Fitting a Nanobody to an ABM Domain-Containing Protein

A glutamine on a helix, with nanobody side chains gathered around it, is the centrepiece of this site on an ABM domain-containing protein from Propionibacteriales. Nothing here is tested at the bench: the structures and all effects on binding are a model's predictions.

The target sequence: MFIEVIQGHVTNPGALRASVERWVEYLAPRAEGWLGSTSGVAADGTAIALAMFDSEAAALATNKQADQAAWRRAAEVLFTGGVSVHNCSDVMTMLIGYPDEAGFVQVLQCRVANPDRWQALVAQSEAVLRRERPEILGTVIAVHDDDPARITEAVYFTSEFEARVGEQKALLSPEVSRVFHDMRTDLTYIDIHEPWLHRLPM

The starting nanobody: QVQLQESGGGLVQAGGSLRLSCAASGSISSRDTMGWYRQAPGKQRELVAVIYGDGTEYADSVKGRFTISRDNAKNTVYLQMDSLRPEDTAVYYCNALLGYSSPDAYWGQGTQVTVSS

Backbone model:
């Protein structure tokens, strides 16, 4: 799996949503190997998208199509300070429920000293998460190719309220939370209150 | 950075009521997740109530008896405790998870609630 993490700032979330919906309706059918996407705009205007492909070659082939390039130029006009793209060839997914039913997506971006150990730890936690965090529908972890210490993680929640309750309950298990906390630096959150979800869970 | 100070604890007869307050030294908002916890002697700390925006969640043992609320203008979170029972005896702690971009937990020092039979 290959993920493009696309982010920047917008002042008109509705226009960006309309642009994304047009891409899904008119351009996605010609994007061979596109698996789906998770996108949205946080309350502060931060826009983020995880565009998922079965391979880097599929993403490159899609990006070279003329109408894809035209769409991208029109969409970039909506951003107020440029658009960053992070290519991610090292991706892990964990399905617990149906991520396409998520009412809330929290995107975490941070540095980890050992991304492979981080991914293994998350994978080993599946049974505990399934029992104790029923509001988590799944997670995607993408390692940035240009800086392998950096990750983008998307966590798919049933709802924002249930996610916030779950965060409070997690404080009662400090040993597990402390291990995860100690592995991460430069942690930021991008909260997507109304996620735009296409072709999930894969 | 925020400091939390609980107040309103004390000794009360079973069936009585208390209102706990948690004053924050900095601004809190509807985007901050606030909680009340309690710890009885020799027991693990447990979640009692959570408030986020207009939503609330309660431990099963306190549903219908306890009410969490907030007054953002006063930077204060409340726990109204009614129909108190001896098993509600504990140190009560306030907690805040602040903001979208700062997930750090902040804890108060606690206030003692003692319910006599």
């Amino acid at each position: 799996m290959f993920i493009e993490v696309i982010q920047g700032h917008v002042t008109n979330p509705g226009a960006l949503r309309a642009s994304v919906e047009r891409w899904v309706e008119y351009l996605a059918p010609r994007a061979e190997g596109w698996l789906g996407s998770t996108s949205g705009v946080a309350a502060d205007g931060t826009a983020i998208a995880l565009a998922m492909f079965d391979s880097e070659a599929a993403a490159l082939a899609t990006n070279k199509q003329a109408d894809q390039a035209a769409w991208r130029r029109a969409a970039e006009v909506l951003f107020t300070g440029g658009v960053s793209v992070h290519n991610c060839s090292d991706v892990m997914t964990m399905l617990i429920g149906y991520p396409d039913e998520a009412g809330f997506v929290q995107v975490l971006q941070c540095r980890v000293a050992n991304p492979d150990r981080w991914q293994a730890l998350v994978a080993q936690s599946e049974a505990v998460l399934r029992r104790e965090r029923p509001e988590i529908l799944g997670t995607v972890i993408a390692v940035h190719d240009d800086d392998p210490a950096r990750i983008t993680e998307a966590v798919y929640f049933t709802s924002e309220f249930e996610a916030r309750v779950g965060e409070q309950k997690a404080l009662l298990s400090p040993e597990v939370s402390r291990v995860f906390h100690d592995m991460r630096t430069d942690l930021t959150y991008i909260d997507i209150h109304e996620p735009w979800l296409h072709r999930l869970p894969m | 950075q925020v400091q939390l100070q609980e107040s309103g604890g004390g000794l009360v007869q079973a069936g009585g009521s208390l209102r706990l307050s948690c004053a924050a030294s900095g601004s809190i908002s509807s985007r901050d997740t606030m909680g009340w916890y309690r710890q009885a002697p020799g027991k693990q700390r447990e979640l009692v109530a959570v408030i986020y925006g207009d939503g609330t969640e309660y431990a099963d043992s306190v549903k219908g008896r306890f009410t969490i609320s907030r007054d953002n203008a006063k930077n204060t979170v409340y726990l109204q405790m009614d129909s108190l029972r001896p098993e509600d005896t504990a140190v009560y702690y306030c907690n805040a998870l602040l903001g979208y971009s700062s997930p750090d937990a902040y804890w108060g020092q606690g206030t003692q609630v003692t319910v006599s039979s």

Numbering runs sequentially along each chain, without an antibody scheme. The glutamine is the target's Gln168, which hydrogen-bonds to the binder's Tyr37, Asn95 and Thr33 backbone. The binder's CDR2 loop lies over target Glu160, Phe161, Arg164 and Val165, while CDR3 reaches Leu171, Asp191 and His193. Every substitution is in the binder, and each candidate is compared with the baseline, the best design so far.

What happens when Thr33 in CDR1 goes to Ser?

Result: Predicted binding is about the same. Serine gives up threonine's packing against target Arg164 and Gln168, but keeps the backbone hydrogen bond to Gln168 and adds another, perhaps an even trade. Thr33 stays.

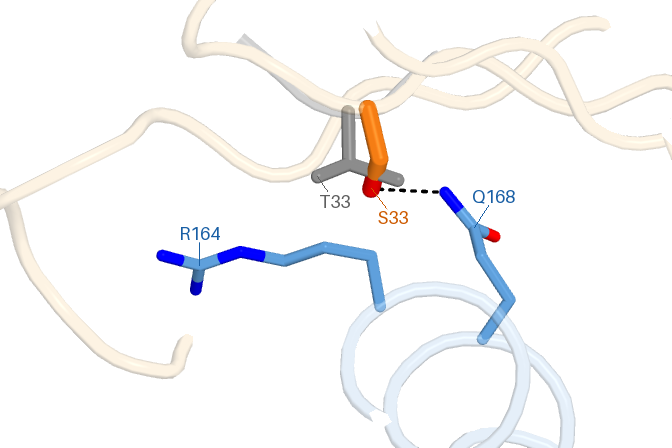
Thr33 to Ser beside Arg164 and Gln168, with the old side chain gray, the new one orange and target residues blue. Each close-up shows one of several predicted models, with close polar atoms joined by dashes; the text follows the consensus of the predictions, so the two can differ.

What about Gly35 to Val, also in CDR1?

Result: Predicted binding is much weaker. Glycine only grazes target Gln168, and valine yields no reliable pose. There may be too little room for a branched side chain.

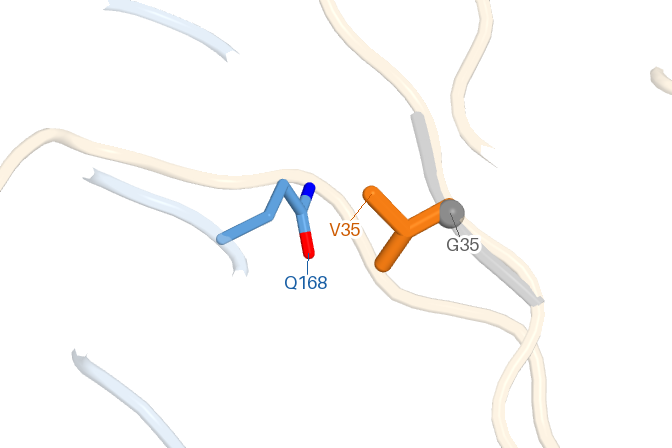
Gly35 to Val, overlaid on the baseline pose near Gln168.

How does Thr33 to Glu fare together with Gly35 to Asn?

Result: The pair is computed to be strongly unfavorable, and the binder cannot be placed with confidence. Both side chains grow beside target Gln168, so crowding is plausible, but either could be responsible.

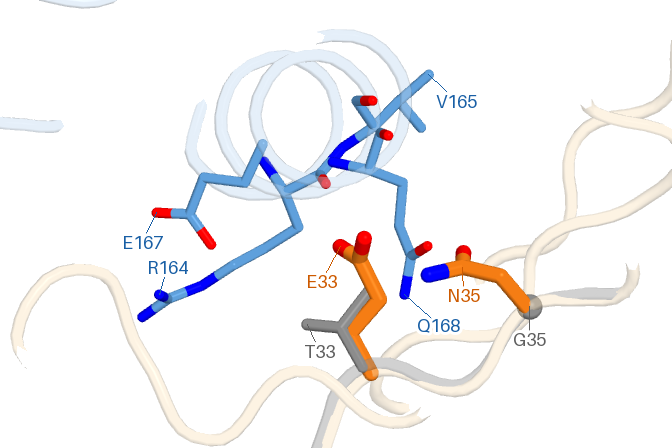
Thr33 to Glu and Gly35 to Asn, overlaid on the baseline pose near Arg164 and Gln168.

What does Tyr100 to Ser do in CDR3?

Result: The substitution is computed to be roughly neutral. Tyrosine lies against target Arg164, Asp191 and His193, whereas serine just brushes Arg164 and Tyr189. The ring apparently adds little, though the baseline retains it.

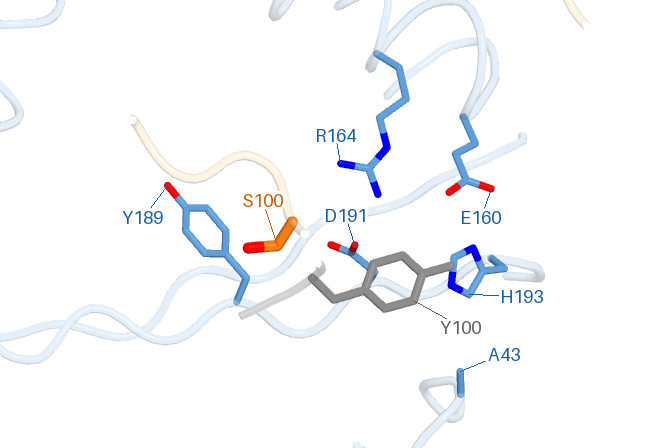
Tyr100 to Ser near Arg164, Tyr189, Asp191 and His193.

Suppose Thr33 goes to His?

Result: Predicted binding is far weaker, with no dependable pose. Since serine is tolerated, the likely problem is fitting a ring where threonine meets target Arg164 and Gln168.

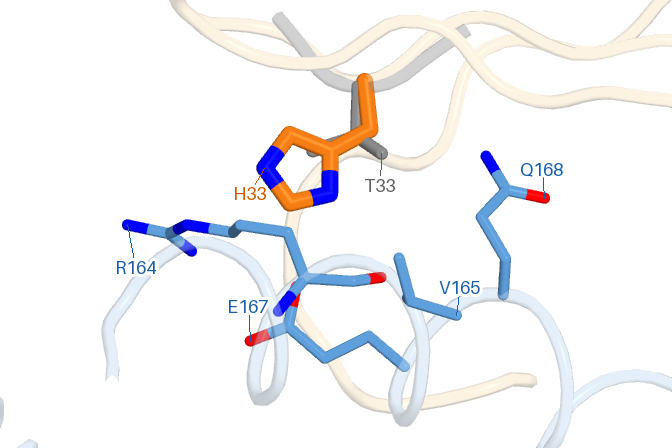
Thr33 to His, overlaid on the baseline pose near Arg164 and Gln168.

What comes of Gly35 to Glu with Gly55 to Gln in CDR2?

Result: The combination is computed to be very unfavorable. The glycines lightly touch target Gln168 and Phe161, respectively, and the new pose is too uncertain to read. Position 35 is suspect, given valine's effect, but the substitutions are not separated.

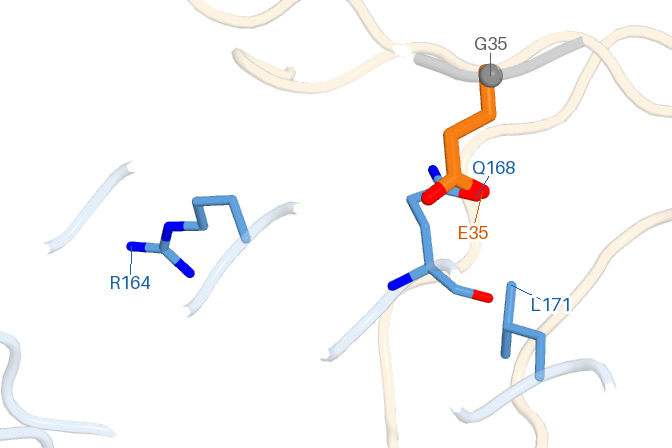
Gly35 to Glu, overlaid on the baseline pose near Arg164, Gln168 and Leu171.

And Gly35 to Thr on its own?

Result: Predicted binding is weaker. Threonine packs against target Gln168 and hydrogen-bonds to it. However, binder Thr33 loses its backbone bond to Gln168 and its contact with Arg164, and binder Val50 loses contact with Gln168. The newcomer seems to gain at its neighbors' expense.

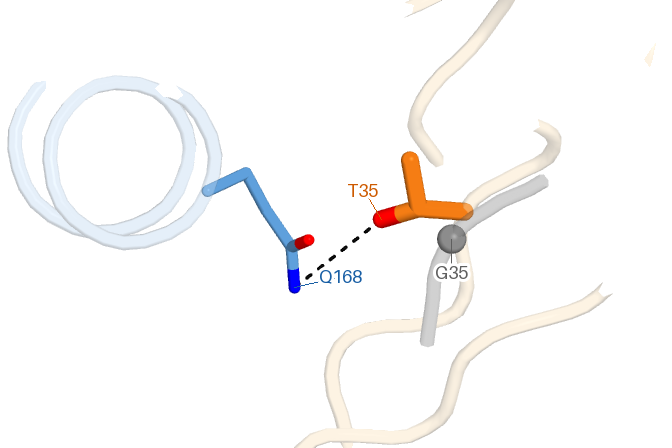
Gly35 to Thr beside Gln168.

What if we pair Gly35 to Tyr with Gly55 to Tyr?

Result: Predicted binding becomes much weaker, and no credible pose emerges. A ring probably overfills the space by target Gln168, leaving the effect at position 55 unknown.

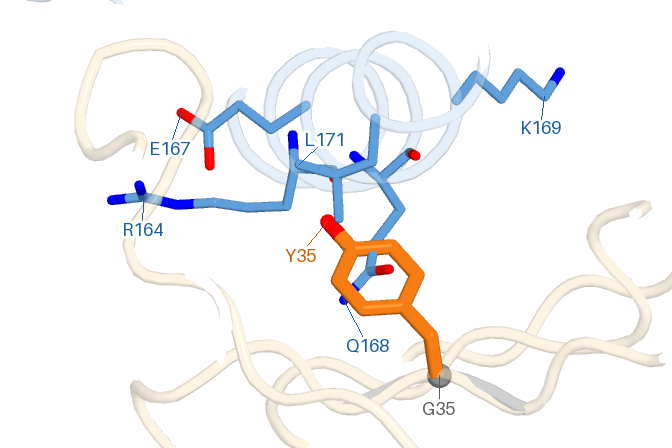
Gly35 to Tyr, overlaid on the baseline pose near Arg164, Gln168 and Leu171.

How does the interface respond to Tyr52 to Phe in CDR2?

Result: This is computed to be favorable and becomes the baseline. Removing the hydroxyl loses a hydrogen bond to target Glu160, while the ring still rests on Glu160, Phe161 and Arg164. The contacts do not explain the gain; possibly the bond never repaid the cost of drawing polar groups out of water.

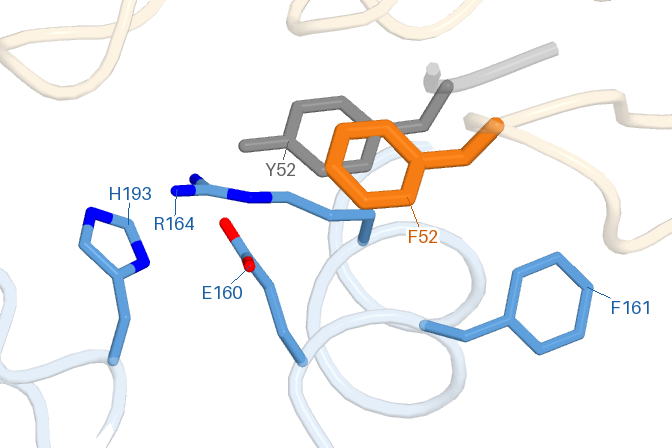
Tyr52 to Phe against Glu160, Phe161 and Arg164.

Where does Gly35 to Met with Phe52 to Asp take us?

Result: To far weaker predicted binding, without a trustworthy pose. Methionine may crowd target Gln168, while aspartate replaces a packed ring with a negative charge near Glu160. Either could suffice.

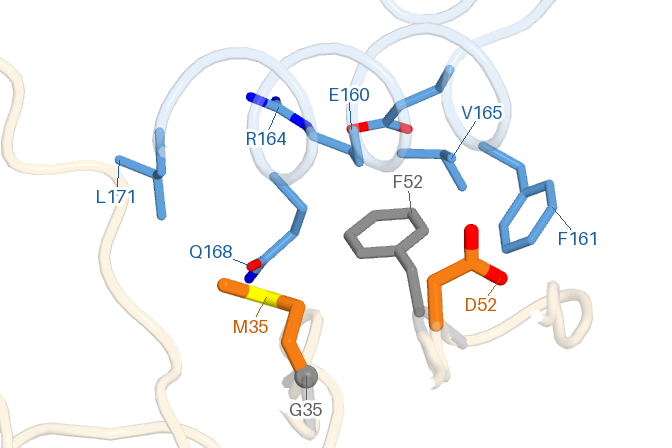
Gly35 to Met and Phe52 to Asp, overlaid on the baseline pose near Glu160, Phe161 and Gln168.

What is the effect of Ala105 to Tyr in CDR3?

Result: It is computed to be unfavorable. Both side chains pack against target Leu171, so the extra bulk finds no new partner. The contacts leave the loss itself unexplained.

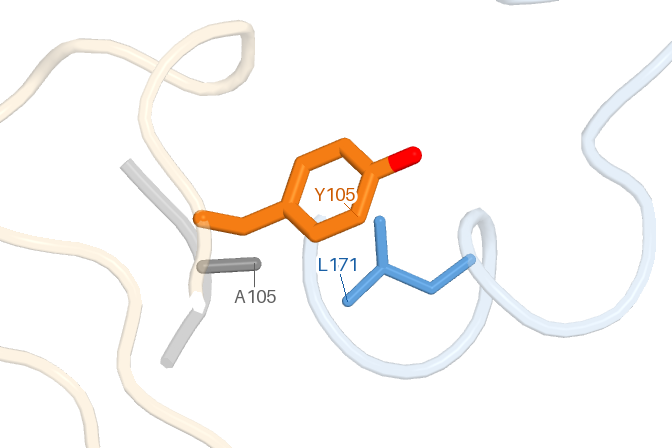
Ala105 to Tyr beside Leu171.

What happens with Glu57 to Tyr in CDR2 plus Tyr100 to Ser?

Result: Predicted binding is stronger, and both enter the baseline. Tyr57 keeps glutamate's contacts with target Phe161 and Val165 and extends to Lys169, while binder Leu47 gains contact with Gln168. Ser100 leaves Arg164 and His193, only skimming Tyr189 and Asp191. Because Ser100 alone is neutral on the starting design, Tyr57 is the likelier cause: a ring should suit this nonpolar patch better than a carboxylate.

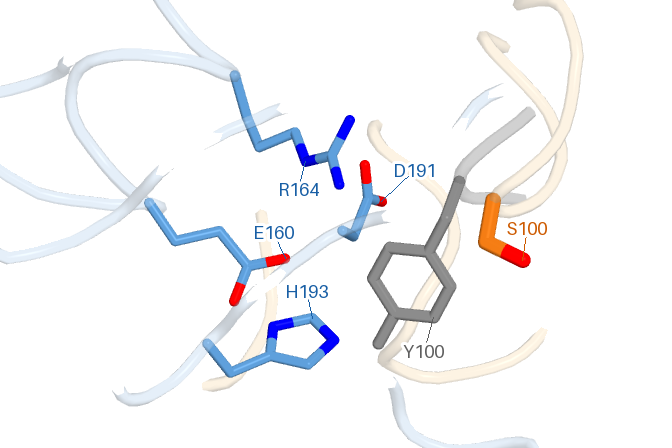
Tyr100 to Ser near Arg164, Asp191 and His193.

How about Thr33 to Trp with Asn95 to Leu in CDR3?

Result: Together they are computed to be highly unfavorable, leaving the pose uncertain. Tryptophan is bulkier even than histidine, and leucine cannot make asparagine's hydrogen bond to target Gln168. Their shares cannot be told apart.

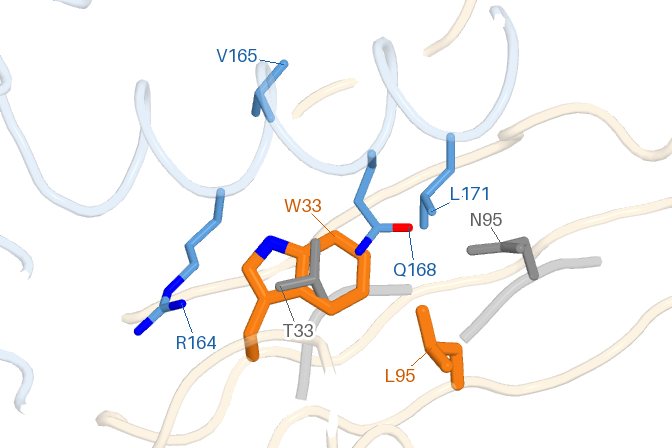
Thr33 to Trp and Asn95 to Leu near Arg164, Gln168 and Leu171.

What do we get from Gly35 to Pro with Tyr57 to Trp?

Result: Much weaker predicted binding. Tryptophan meets the same target residues as tyrosine, and proline packs against Gln168. Binder Thr33 exchanges its backbone bond and packing with Gln168 for a different hydrogen bond, and binder Leu47 loses target Lys169. The disturbance around Gln168 suggests proline is responsible, without isolating it.

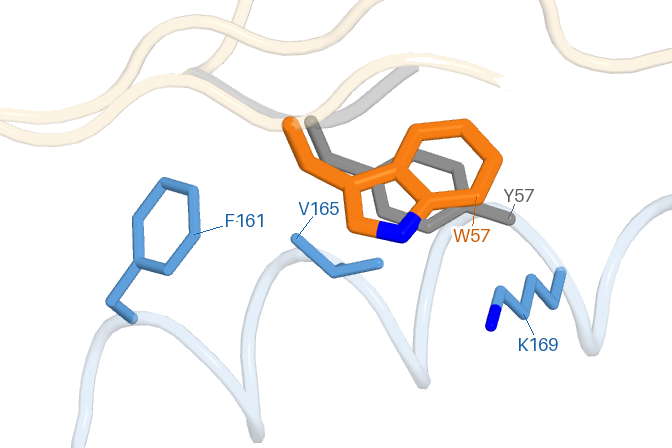
Tyr57 to Trp against Phe161, Val165 and Lys169.

What follows from Gly55 to Leu with Pro103 to Ile in CDR3?

Result: The pair is computed to be favorable, and both are carried forward. Leucine packs against target Phe161, which glycine hardly reaches. Isoleucine swaps proline's glancing contact with Tyr189 for packing on His181. Binder Ser100 also gains a hydrogen bond to target Asp191, and binder Ser102 settles against Glu167. Added nonpolar contact and a resettled CDR3 may both help, so neither substitution earns sole credit.

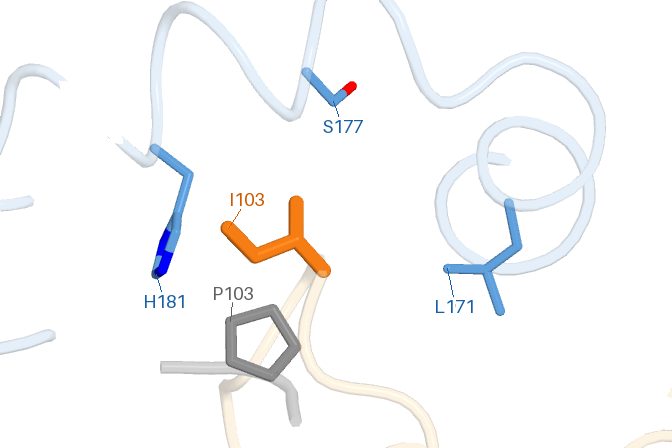
Pro103 to Ile near Leu171, Ser177 and His181, with the old binder overlaid on the new pose.

What does Ser101 to Asn do in CDR3?

Result: Predicted binding is essentially unchanged. Either side chain makes only marginal contact with target Glu167 and Tyr189, so Ser101 remains.

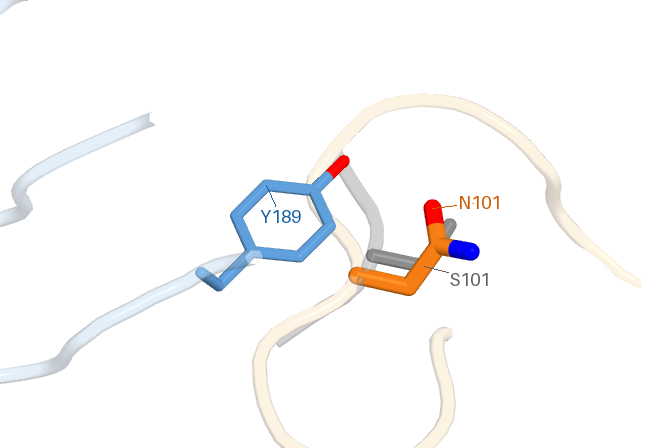
Ser101 to Asn near Tyr189.

The best design overall carries Tyr52 to Phe, Gly55 to Leu, Glu57 to Tyr, Tyr100 to Ser and Pro103 to Ile. Its interface is confidently modelled, and its predicted binding is much stronger than at the start.

The final sequence: QVQLQESGGGLVQAGGSLRLSCAASGSISSRDTMGWYRQAPGKQRELVAVIFGDLTYYADSVKGRFTISRDNAKNTVYLQMDSLRPEDTAVYYCNALLGSSSIDAYWGQGTQVTVSS

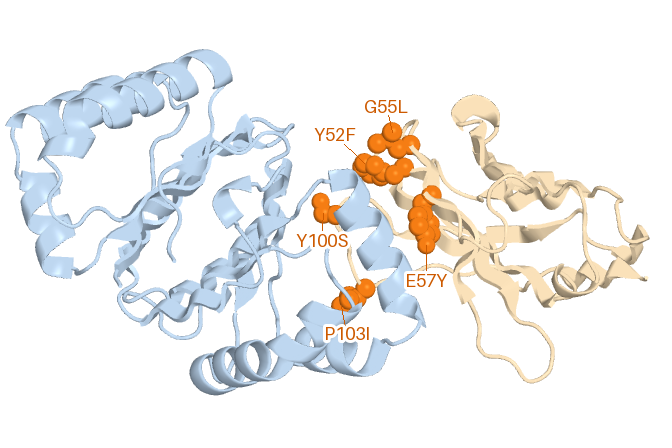
The final complex, target pale blue and binder pale orange, with side chains that differ from the start as orange spheres.

What, then, does this target want? The predictions favor preserving the setting of its Gln168: hydrogen bonds from binder Tyr37, Asn95 and the backbone at 33, a small threonine or serine at 33, and glycine at 35. Over target Phe161 and Val165 they favor a largely nonpolar CDR2 surface, here Val50, Phe52, Leu55 and Tyr57.

Binder Leu97, Ala105 and Trp107 cover target Leu171, and Ile103 reaches His181. Small polar residues suffice at binder positions 100 and 101. Binder Arg31, never varied, forms a salt bridge with target Glu160 and a hydrogen bond to His193 in the final model, though it sits near the like-charged Arg164.

The predictions argue against bulk at binder position 33, tyrosine at 105 and, above all, a side chain at 35, where even a new hydrogen bond comes with the loss of established contacts.